# Mutating a minibinder against a putative pre-16S rRNA nuclease

The target is a putative pre-16S rRNA nuclease from an Acidobacteriota bacterium: MVQDNKSPNPKELTDIKDAPGKGRLMCVDPGTRKIGVAVSDEMQMTVRPVELIVRRSWKNLLEKIVELIARYDARALVVGLPLGFEGGETEMSAEARDMARKFDLSLEIPVYLHDERLSTYTARGHLWKTGKEGDELRERLDAESAAVILSDFIETRNMIASRDA

The starting binder has 87 residues: DKREESYYIARQLLRLVKSGSGTEKQYLKLFKKLAKENSGVHSGLKNQREEERFAKKLASMSEKELKDLLAFVMGVDIEALDELARQ

Co-folded model of the target and the binder:
């Protein structure tokens, strides 16, 4: 499954090229206290946060994700991968990989992992522009982190596609 | 007020697509204004290359594709944009 090297999973980067080029993409951020969910538009030009899911059980999470996938007609699911700053695995990244595996076994759409190392800084910058602060900022960060991860996924896919064209 | 500004900007974008007369700069300028009015949306416009790609995509959209995008960004039903397109 995972190649034995120090870089982010090269196989996942190759798999990112196979992500649907049209239709909505959905993203979950398993690294937040509540699980943030974001979706893209059908042309994959913008993303927005759409849900915060309170952590309960795997079954409850799966049921909510299935409902959201149907609601938005999502064509793929991206799961954030919280690697350490140096790209190493952590307990949180192991949990994210297990979550992605379980989603892949349970869902009819493809599931991708995506490195989220810089997502918190980007989400904070975005929310700063909106003027939110304090406890409201923290809750909005949970909601915004999935959107930032998904935006980065789309940008990365587009960058790779333009180099290979 | 902010909703009205969003509808005004959306109308201008729809008019440019209908007329086929808009430049990539005009599309990008208007879209950035719309995104600013709708703070829950991320567009990924962080460098000149991404802005150029985005602008080219906007300029190549059909009216239907643009309506779908605008509805998503504004958080409204596409029916609201159908009414704008008739103005």
């Amino acid at each position: 499954m995972v190649q034995d090297n120090k870089s982010p999973n090269p196989k996942e980067l190759t798999d990112i090229k196979d992500a649907p080029g049209k239709g909505r993409l959905m993203c979950v951020d398993p690294g937040t206290r509540k699980i943030g969910v974001a979706v893209s538009d059908e042309m994959q030009m913008t993303v927005r946060p759409v849900e915060l899911i309170v952590r309960r059980s795997w079954k409850n999470l799966l049921e909510k994700i299935v409902e959201l996938i149907a609601r938005y007609d999502a064509r793929a699911l991206v799961v954030g991968l919280p690697l350490g700053f140096e790209g190493g695995e952590t307990e949180m990244s192991a949990e994210a990989r297990d979550m992605a595996r379980k989603f892949d076994l349970s869902l009819e759409i493809p599931v991708y992992l995506h490195d989220e190392r810089l997502s918190t800084y980007t989400a904070r910058g975005h929310l700063w522009k909106t003027g939110k602060e304090g406890d409201e900022l923290r809750e909005r960060l949970d909601a915004e982190s999935a959107a930032v991860i998904l935006s980065d996924f789309i940008e990365t896919r587009n960058m790779i596609a333009s180099r290979d064209a | 007020d902010k909703r009205e500004e969003s509808y005004y900007i959306a109308r201008q974008l729809l008019r440019l697509v209908k007329s086929g007369s808009g430049t990539e700069k005009q599309y990008l300028k208007l879209f950035k204004k719309l995104a600013k009015e709708n703070s829950g949306v991320h567009s990924g416009l962080k460098n000149q290359r991404e802005e150029e790609r985005f602008a080219k995509k906007l300029a190549s959209m059909s009216e239907k594709e643009l309506k779908d995008l605008l509805a998503f960004v504004m958080g409204v039903d596409i029916e609201a944009l159908d009414e704008l397109a008739r103005q």

The site combines the target's strand and loop residues from Val39 to Pro49 with helical residues including Glu144, Ala147, Glu155 and Asn158. The binder meets it with a loop around His42 and its second, third and fourth helices. All structures and outcomes here are computed, and none comes from an assay.

## V41I + G44V

What happens when two binder loop residues grow? Val41 rests on the target's Thr46 and Arg48, while Gly44 grazes its Ser151 and Glu155.

The modelled interaction gets weaker. Ile41 keeps the same partners, and Val44 gains a backbone hydrogen bond to target Met45. However, the binder's Glu65, Leu69 and Val73 lose packing, suggesting that the bulkier loop displaces helix 4.

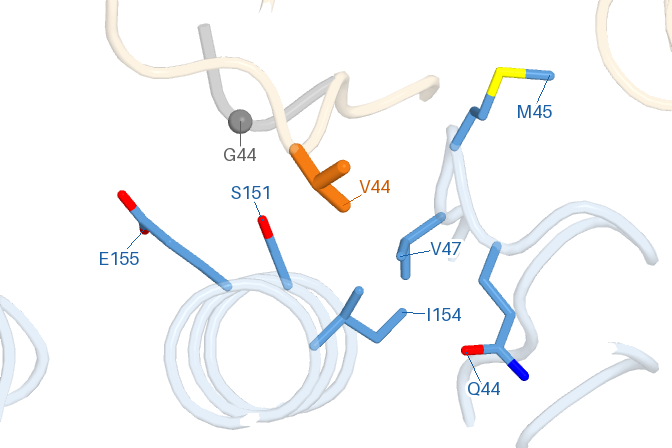
G44V near target Met45 and Ile154, with the old side chain gray, the new one orange and target residues blue. Dashes in these pictures mark polar contacts in a single prediction; the text goes by what most predictions agree on, which may be fewer bonds.

## H42N + F72S

How do smaller, polar residues fare at two well-connected positions? Binder His42 hydrogen-bonds to the target's Val47 backbone and Glu144, and Phe72 lies against its Val39 to Asp41 and Thr46 to Arg48.

Predicted affinity falls sharply, and no reliable complex emerges. Serine probably leaves the ring's broad footprint unfilled, though Asn42 may share the blame.

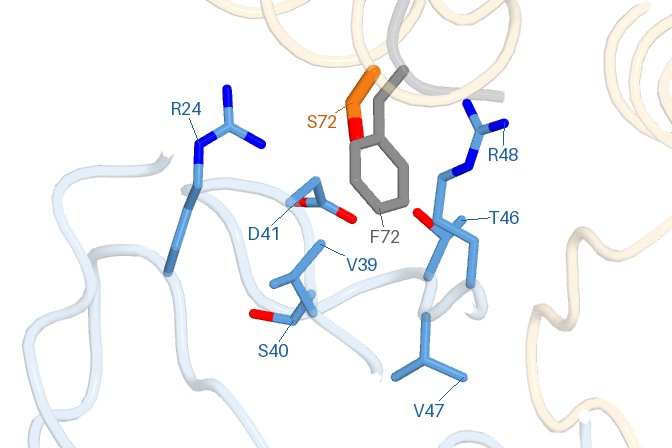
F72S amid target Val39, Asp41, Thr46 and Arg48.

## S39G + H42R + S43A

What if the binder offers target Glu144 an arginine in place of His42? Alongside, Ser39 has no lasting contact and Ser43 only brushes target Met45 and Thr46.

The variant underperforms in silico. Arg42 keeps the backbone bond and forms a salt bridge with Glu144, while binder Val73 leaves Thr46. Glycine might loosen the loop, but the contacts offer no clear explanation.

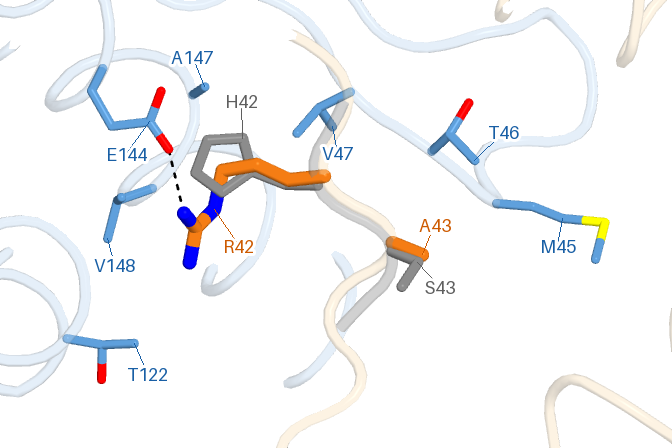
H42R and S43A near target Thr46, Val47 and Glu144.

## V41I + E65Q + D68R

What does reversing a charge do? Binder Asp68 sits near the like-charged target Glu42, Glu65 leans on target Met43, and Val41 on Thr46 and Arg48.

The set is predicted to be harmless but no help, so the starting design remains the incumbent. Arg68 pairs with Glu42 yet approaches the target's positive Arg24, and Gln65 largely lets go of Met43. Gains and losses may cancel.

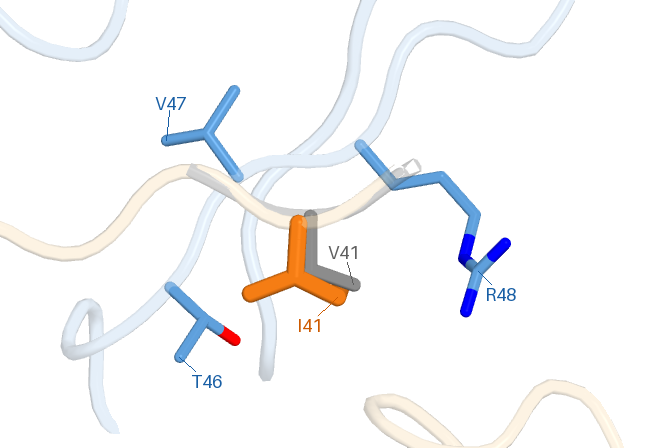
V41I beside target Thr46, Val47 and Arg48.

## H42V + G44V + K57R

How does the binder respond to a greasier loop and an arginine in helix 3? His42 bonds to target Glu144, Gly44 skims Ser151 and Glu155, and Lys57 lies along Met45.

Predicted affinity falls. Val42 keeps the backbone bond but cannot hydrogen-bond to Glu144. Val44 again reaches Met45 as binder Leu58 and Leu69 lose it, so the loop may be competing with the helices.

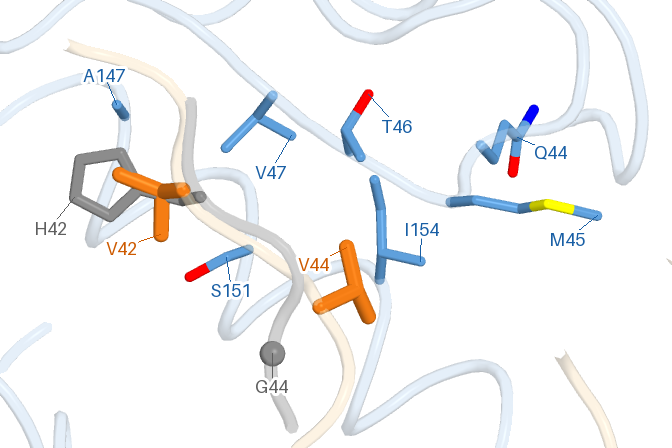
H42V and G44V near target Met45, Val47, Ala147 and Ile154.

## H42M + L58W + M61Y

What comes of methionine in the loop and aromatics near target Met45? Binder Leu58 and Met61 both touch that residue, while His42 engages Val47 and Glu144.

The modelled interaction is essentially unchanged. Met42 keeps the Val47 backbone bond and reaches target Val148, so histidine appears replaceable. Neither new ring holds Met45, but a new backbone bond to it from binder Gly44 may compensate.

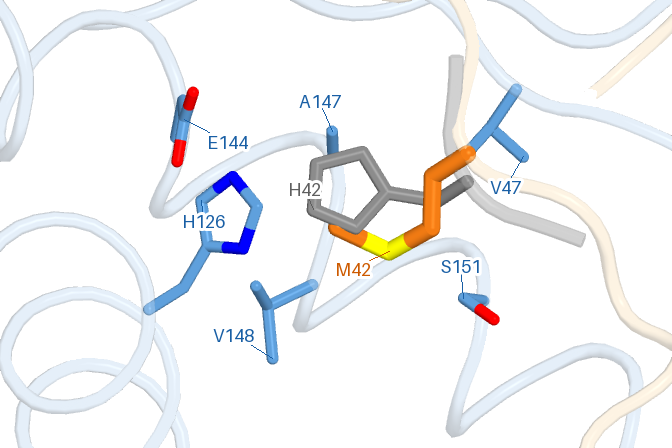
H42M among target Val47, Glu144 and Val148.

## M61W + F72I

What follows if the binder gains a ring at one position and gives one up at another? Met61 covers target Met43 and Met45, and Phe72 spans the strands around Val39 and Val47.

The pair is predicted to be very harmful, leaving the placement uncertain. Branched isoleucine may be a poor substitute for a flat ring, although tryptophan could also crowd the methionines.

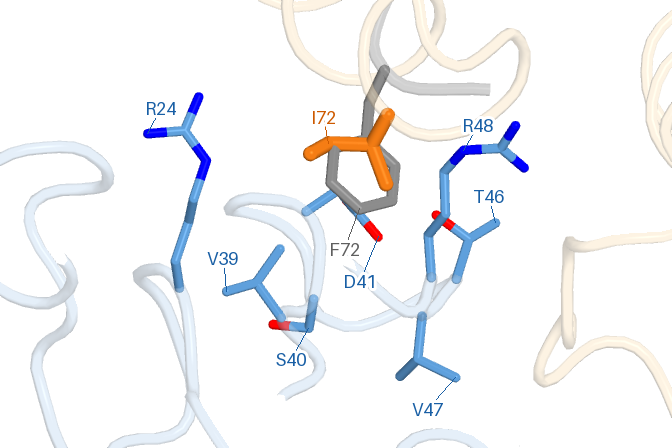
F72I beside target Val39, Thr46 and Arg48.

## G40R + K46R + F72R

What do three arginines bring to the binder? Gly40 lightly touches target Val47 to Pro49, Lys46 forms a salt bridge with Glu155, and Phe72 fills its patch beside Arg48.

This variant underperforms badly in silico, with no trustworthy binding mode. Arg72 would put positive charge near the target's Arg24 and Arg48, a plausible but unisolated cause.

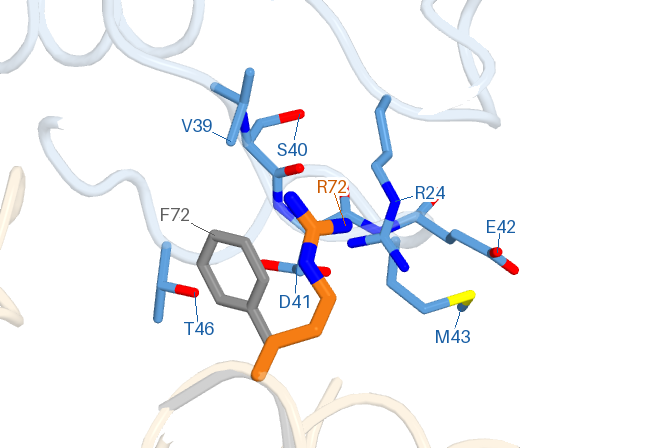
F72R laid onto the earlier pose, near target Arg24, Asp41 and Thr46.

## S43T + D68R + D82E

How does the charge reversal fare in different company? Binder Asp68 still faces target Glu42, Ser43 grazes Met45 and Thr46, and Asp82 makes no persistent contact.

Predicted affinity rises, and this becomes the incumbent. Arg68 bridges to Glu42, this time without the close approach to Arg24, while Thr43 and Glu82 add no contacts. Turning repulsion into attraction is the likeliest reason, though D68R is never tested alone.

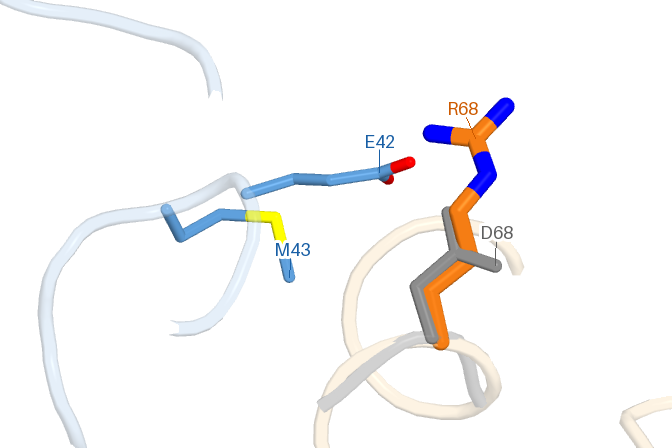
D68R beside target Glu42 and Met43.

## V41I + K46L + L58V

What happens with aliphatic replacements at three contacts? Binder Lys46 now pairs with target Asp152 and Glu155, Val41 rests on Thr46, and Leu58 on Met45.

The modelled interaction gets much weaker. All three new residues make only glancing contact, and binder Phe31 leaves Thr46. Leucine cannot form salt bridges, and shorter valine probably falls short of Met45.

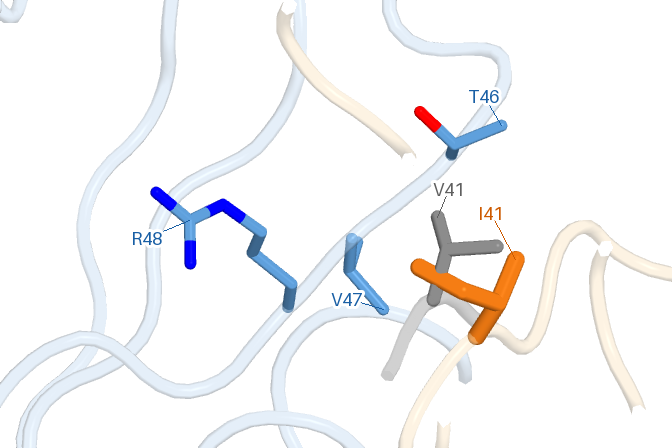
V41I near target Thr46, Val47 and Arg48.

## K46L + E65W + G75F

What if that leucine comes with two aromatics? Binder Lys46 holds the target's acidic pair, Glu65 brushes Met43, and Gly75 brushes Arg48.

Predicted affinity drops steeply, and the binder finds no dependable position. The lysine's charge is again missing, and either ring may also be too large for its space.

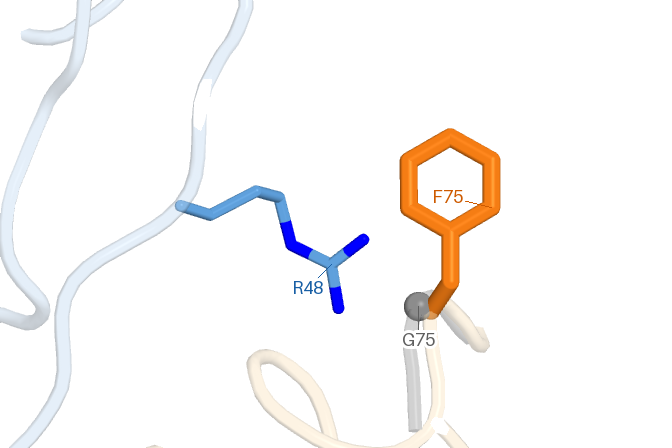
G75F laid onto the earlier pose, next to target Arg48.

## R68H + F72Y

How sensitive is the binder's helix 4 to histidine and an added hydroxyl? Arg68 pairs with target Glu42, and Phe72 nestles between Val39 and Arg48.

These mutations are predicted to be strongly harmful, and the complex cannot be placed reliably. Mostly neutral histidine likely forfeits the salt bridge, and tyrosine's hydroxyl may not fit.

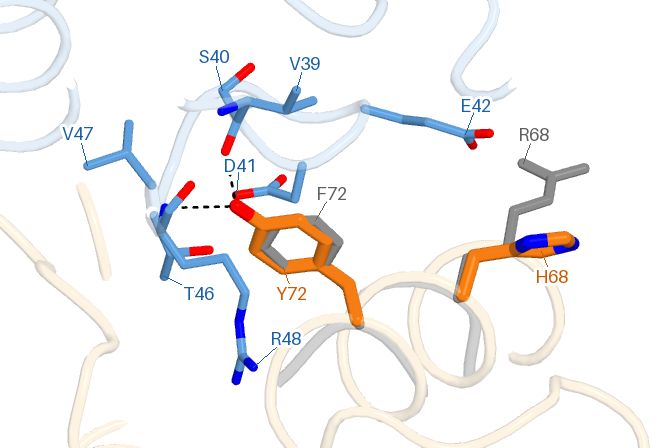
F72Y and R68H near target Val39, Glu42 and Arg48.

## K57R + L58M

What do longer side chains do on the binder's helix 3? Lys57 and Leu58 both contact target Met45, and Lys57 also hydrogen-bonds to the Met43 backbone.

The pair outperforms the incumbent in silico and is carried forward. Arg57 stays on Met45 without the hydrogen bond, Met58 only skims it, and binder Phe54 gains target Thr46. The helix may seat better, but the mutated residues' own contacts do not explain the gain.

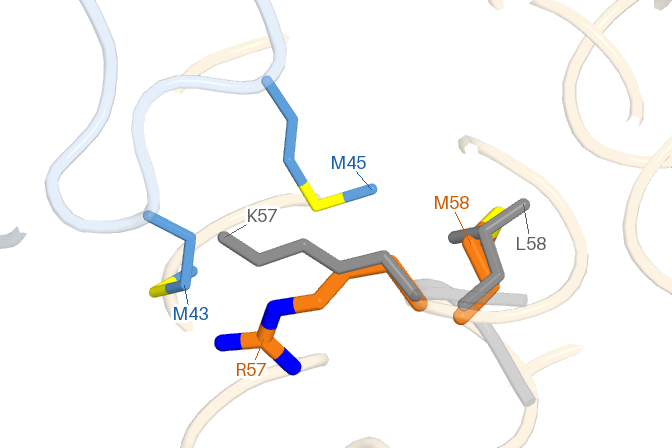
K57R and L58M beside target Met43 and Met45.

## T43V + R53K + F72H

How does a polar ring fare at binder position 72, with two modest swaps elsewhere? Phe72 covers the target's strands, Arg53 touches Asn158, and Thr43 grazes Met45 and Thr46.

Predicted affinity falls a long way. His72 hydrogen-bonds to target Arg24, Thr46 and the Asp41 backbone, and Val43 meets Thr46, but Lys53 loses Asn158 and binder Leu69 leaves Met45. The new polar bonds probably cannot repay the lost hydrophobic packing.

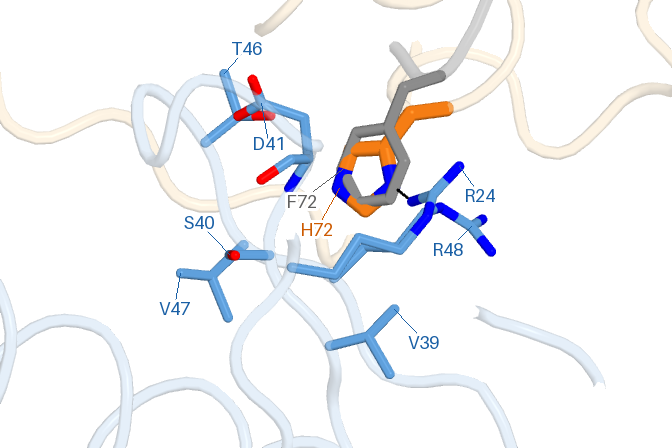
F72H among target Arg24, Asp41, Thr46 and Arg48.

## R49W + R57A + M58S

What if bulk moves from one end of binder helix 3 to the other? Arg49 brushes target Met159, Arg57 lies on Met45, and Met58 touches it lightly.

The modelled interaction weakens. Trp49 settles against target Asn158, Met159 and Ser162, but Ala57 and Ser58 largely abandon Met45, and binder Phe54 loses Thr46. Covering Met45 seems to matter more than extending the rim.

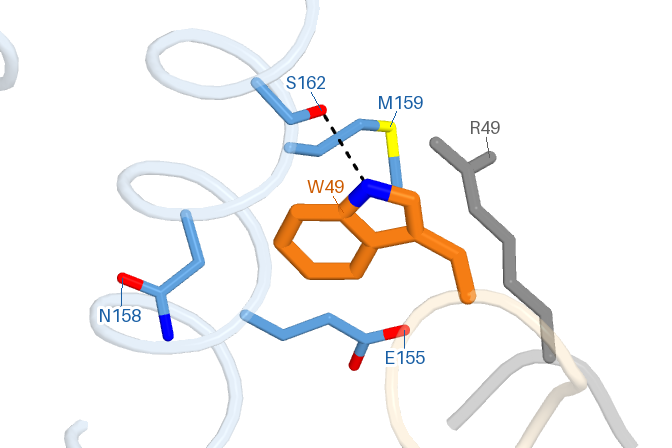
R49W against target Asn158, Met159 and Ser162.

## G44E + F54Q + L69K

What do polar residues do around target Met45? Binder Phe54 and Leu69 both press on it, Leu69 also meets Asp41, and Gly44 skims Ser151.

The combination is predicted to be severely harmful, with no credible docked structure. Met45 would lose hydrophobic neighbours, and Glu44 may repel the target's nearby Glu155.

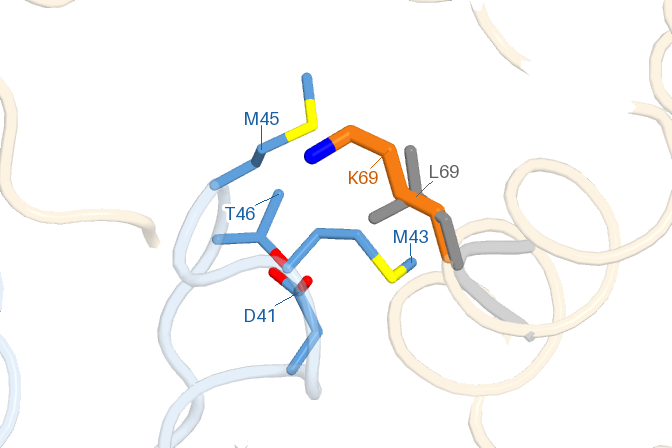
L69K laid onto the earlier pose, near target Asp41 and Met45.

## M61L + G75A + D77P

What comes of less flexible residues in the binder's loops? Met61 contacts target Met43 and Met45, Gly75 grazes Arg48, and Asp77 has no regular partner.

The modelled interaction gets stronger, making this the incumbent. Leu61 keeps only Met45, and binder Met58 now packs there too. Ala75 and Pro77 add no contacts but may steady their loop, so the credit cannot be assigned.

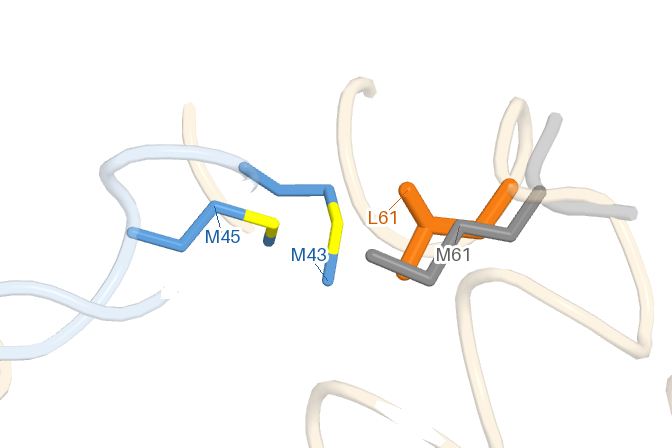
M61L beside target Met43 and Met45.

## L16M + V41I + G44V

How does the first trial's pair behave in this background, joined by a mutation in helix 1? Binder Leu16 has no stable target contact, Val41 rests on Thr46, and Gly44 brushes Ser151.

The variant underperforms in silico. Met16 stays uninvolved, Ile41 adds target Arg48 and Val44 meets Glu155, but binder Phe54 loses Thr46. Every G44V variant has lost packing elsewhere, which suggests crowding.

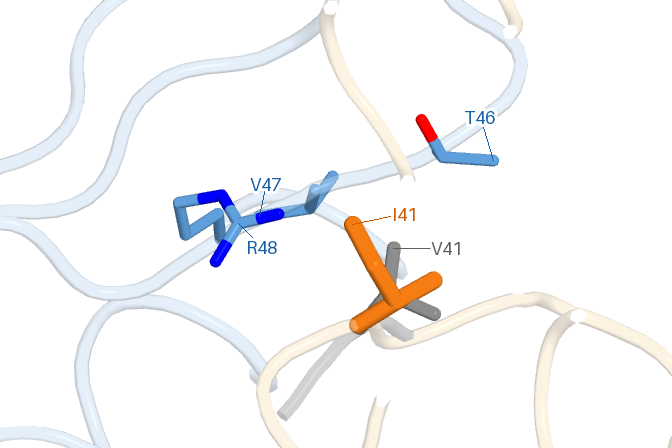
V41I alongside target Thr46 and Arg48.

## What this target wants

The best design carries S43T + K57R + L58M + M61L + D68R + G75A + D77P + D82E. It has a confidently modelled interface and far outperforms the start in silico: DKREESYYIARQLLRLVKSGSGTEKQYLKLFKKLAKENSGVHTGLKNQREEERFAKRMASLSEKELKRLLAFVMAVPIEALEELARQ

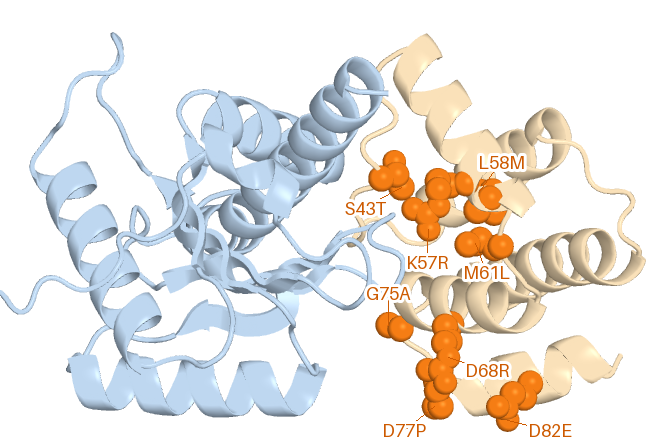
The final complex, with the target pale blue, the binder pale orange and side chains that differ from the start as orange spheres.

Since mutations always come in groups, preferences at single positions are inferences. The predictions favor phenylalanine at binder position 72, against the target's strands, as every variant replacing it does far worse. They also favor surrounding target Met45 with the binder's hydrophobic Phe54, Met58, Leu61 and Leu69, plus the long side chain of Arg57. Binder Phe31, Val41 and Val73 cover target Thr46, and Arg53 reaches Asn158.

Binder position 42 keeps a backbone bond to target Val47 in every well-defined complex. Histidine there also bonds to Glu144, though methionine appears tolerated. Positive charges suit binder positions 46 and 68, opposite target Glu155 and Glu42.

The predictions argue against enlarging binder Gly44, removing the charge of Lys46, or putting small or polar residues around target Met45. New contacts seem to help little when they cost the existing packing on the target's Met45 and Thr46.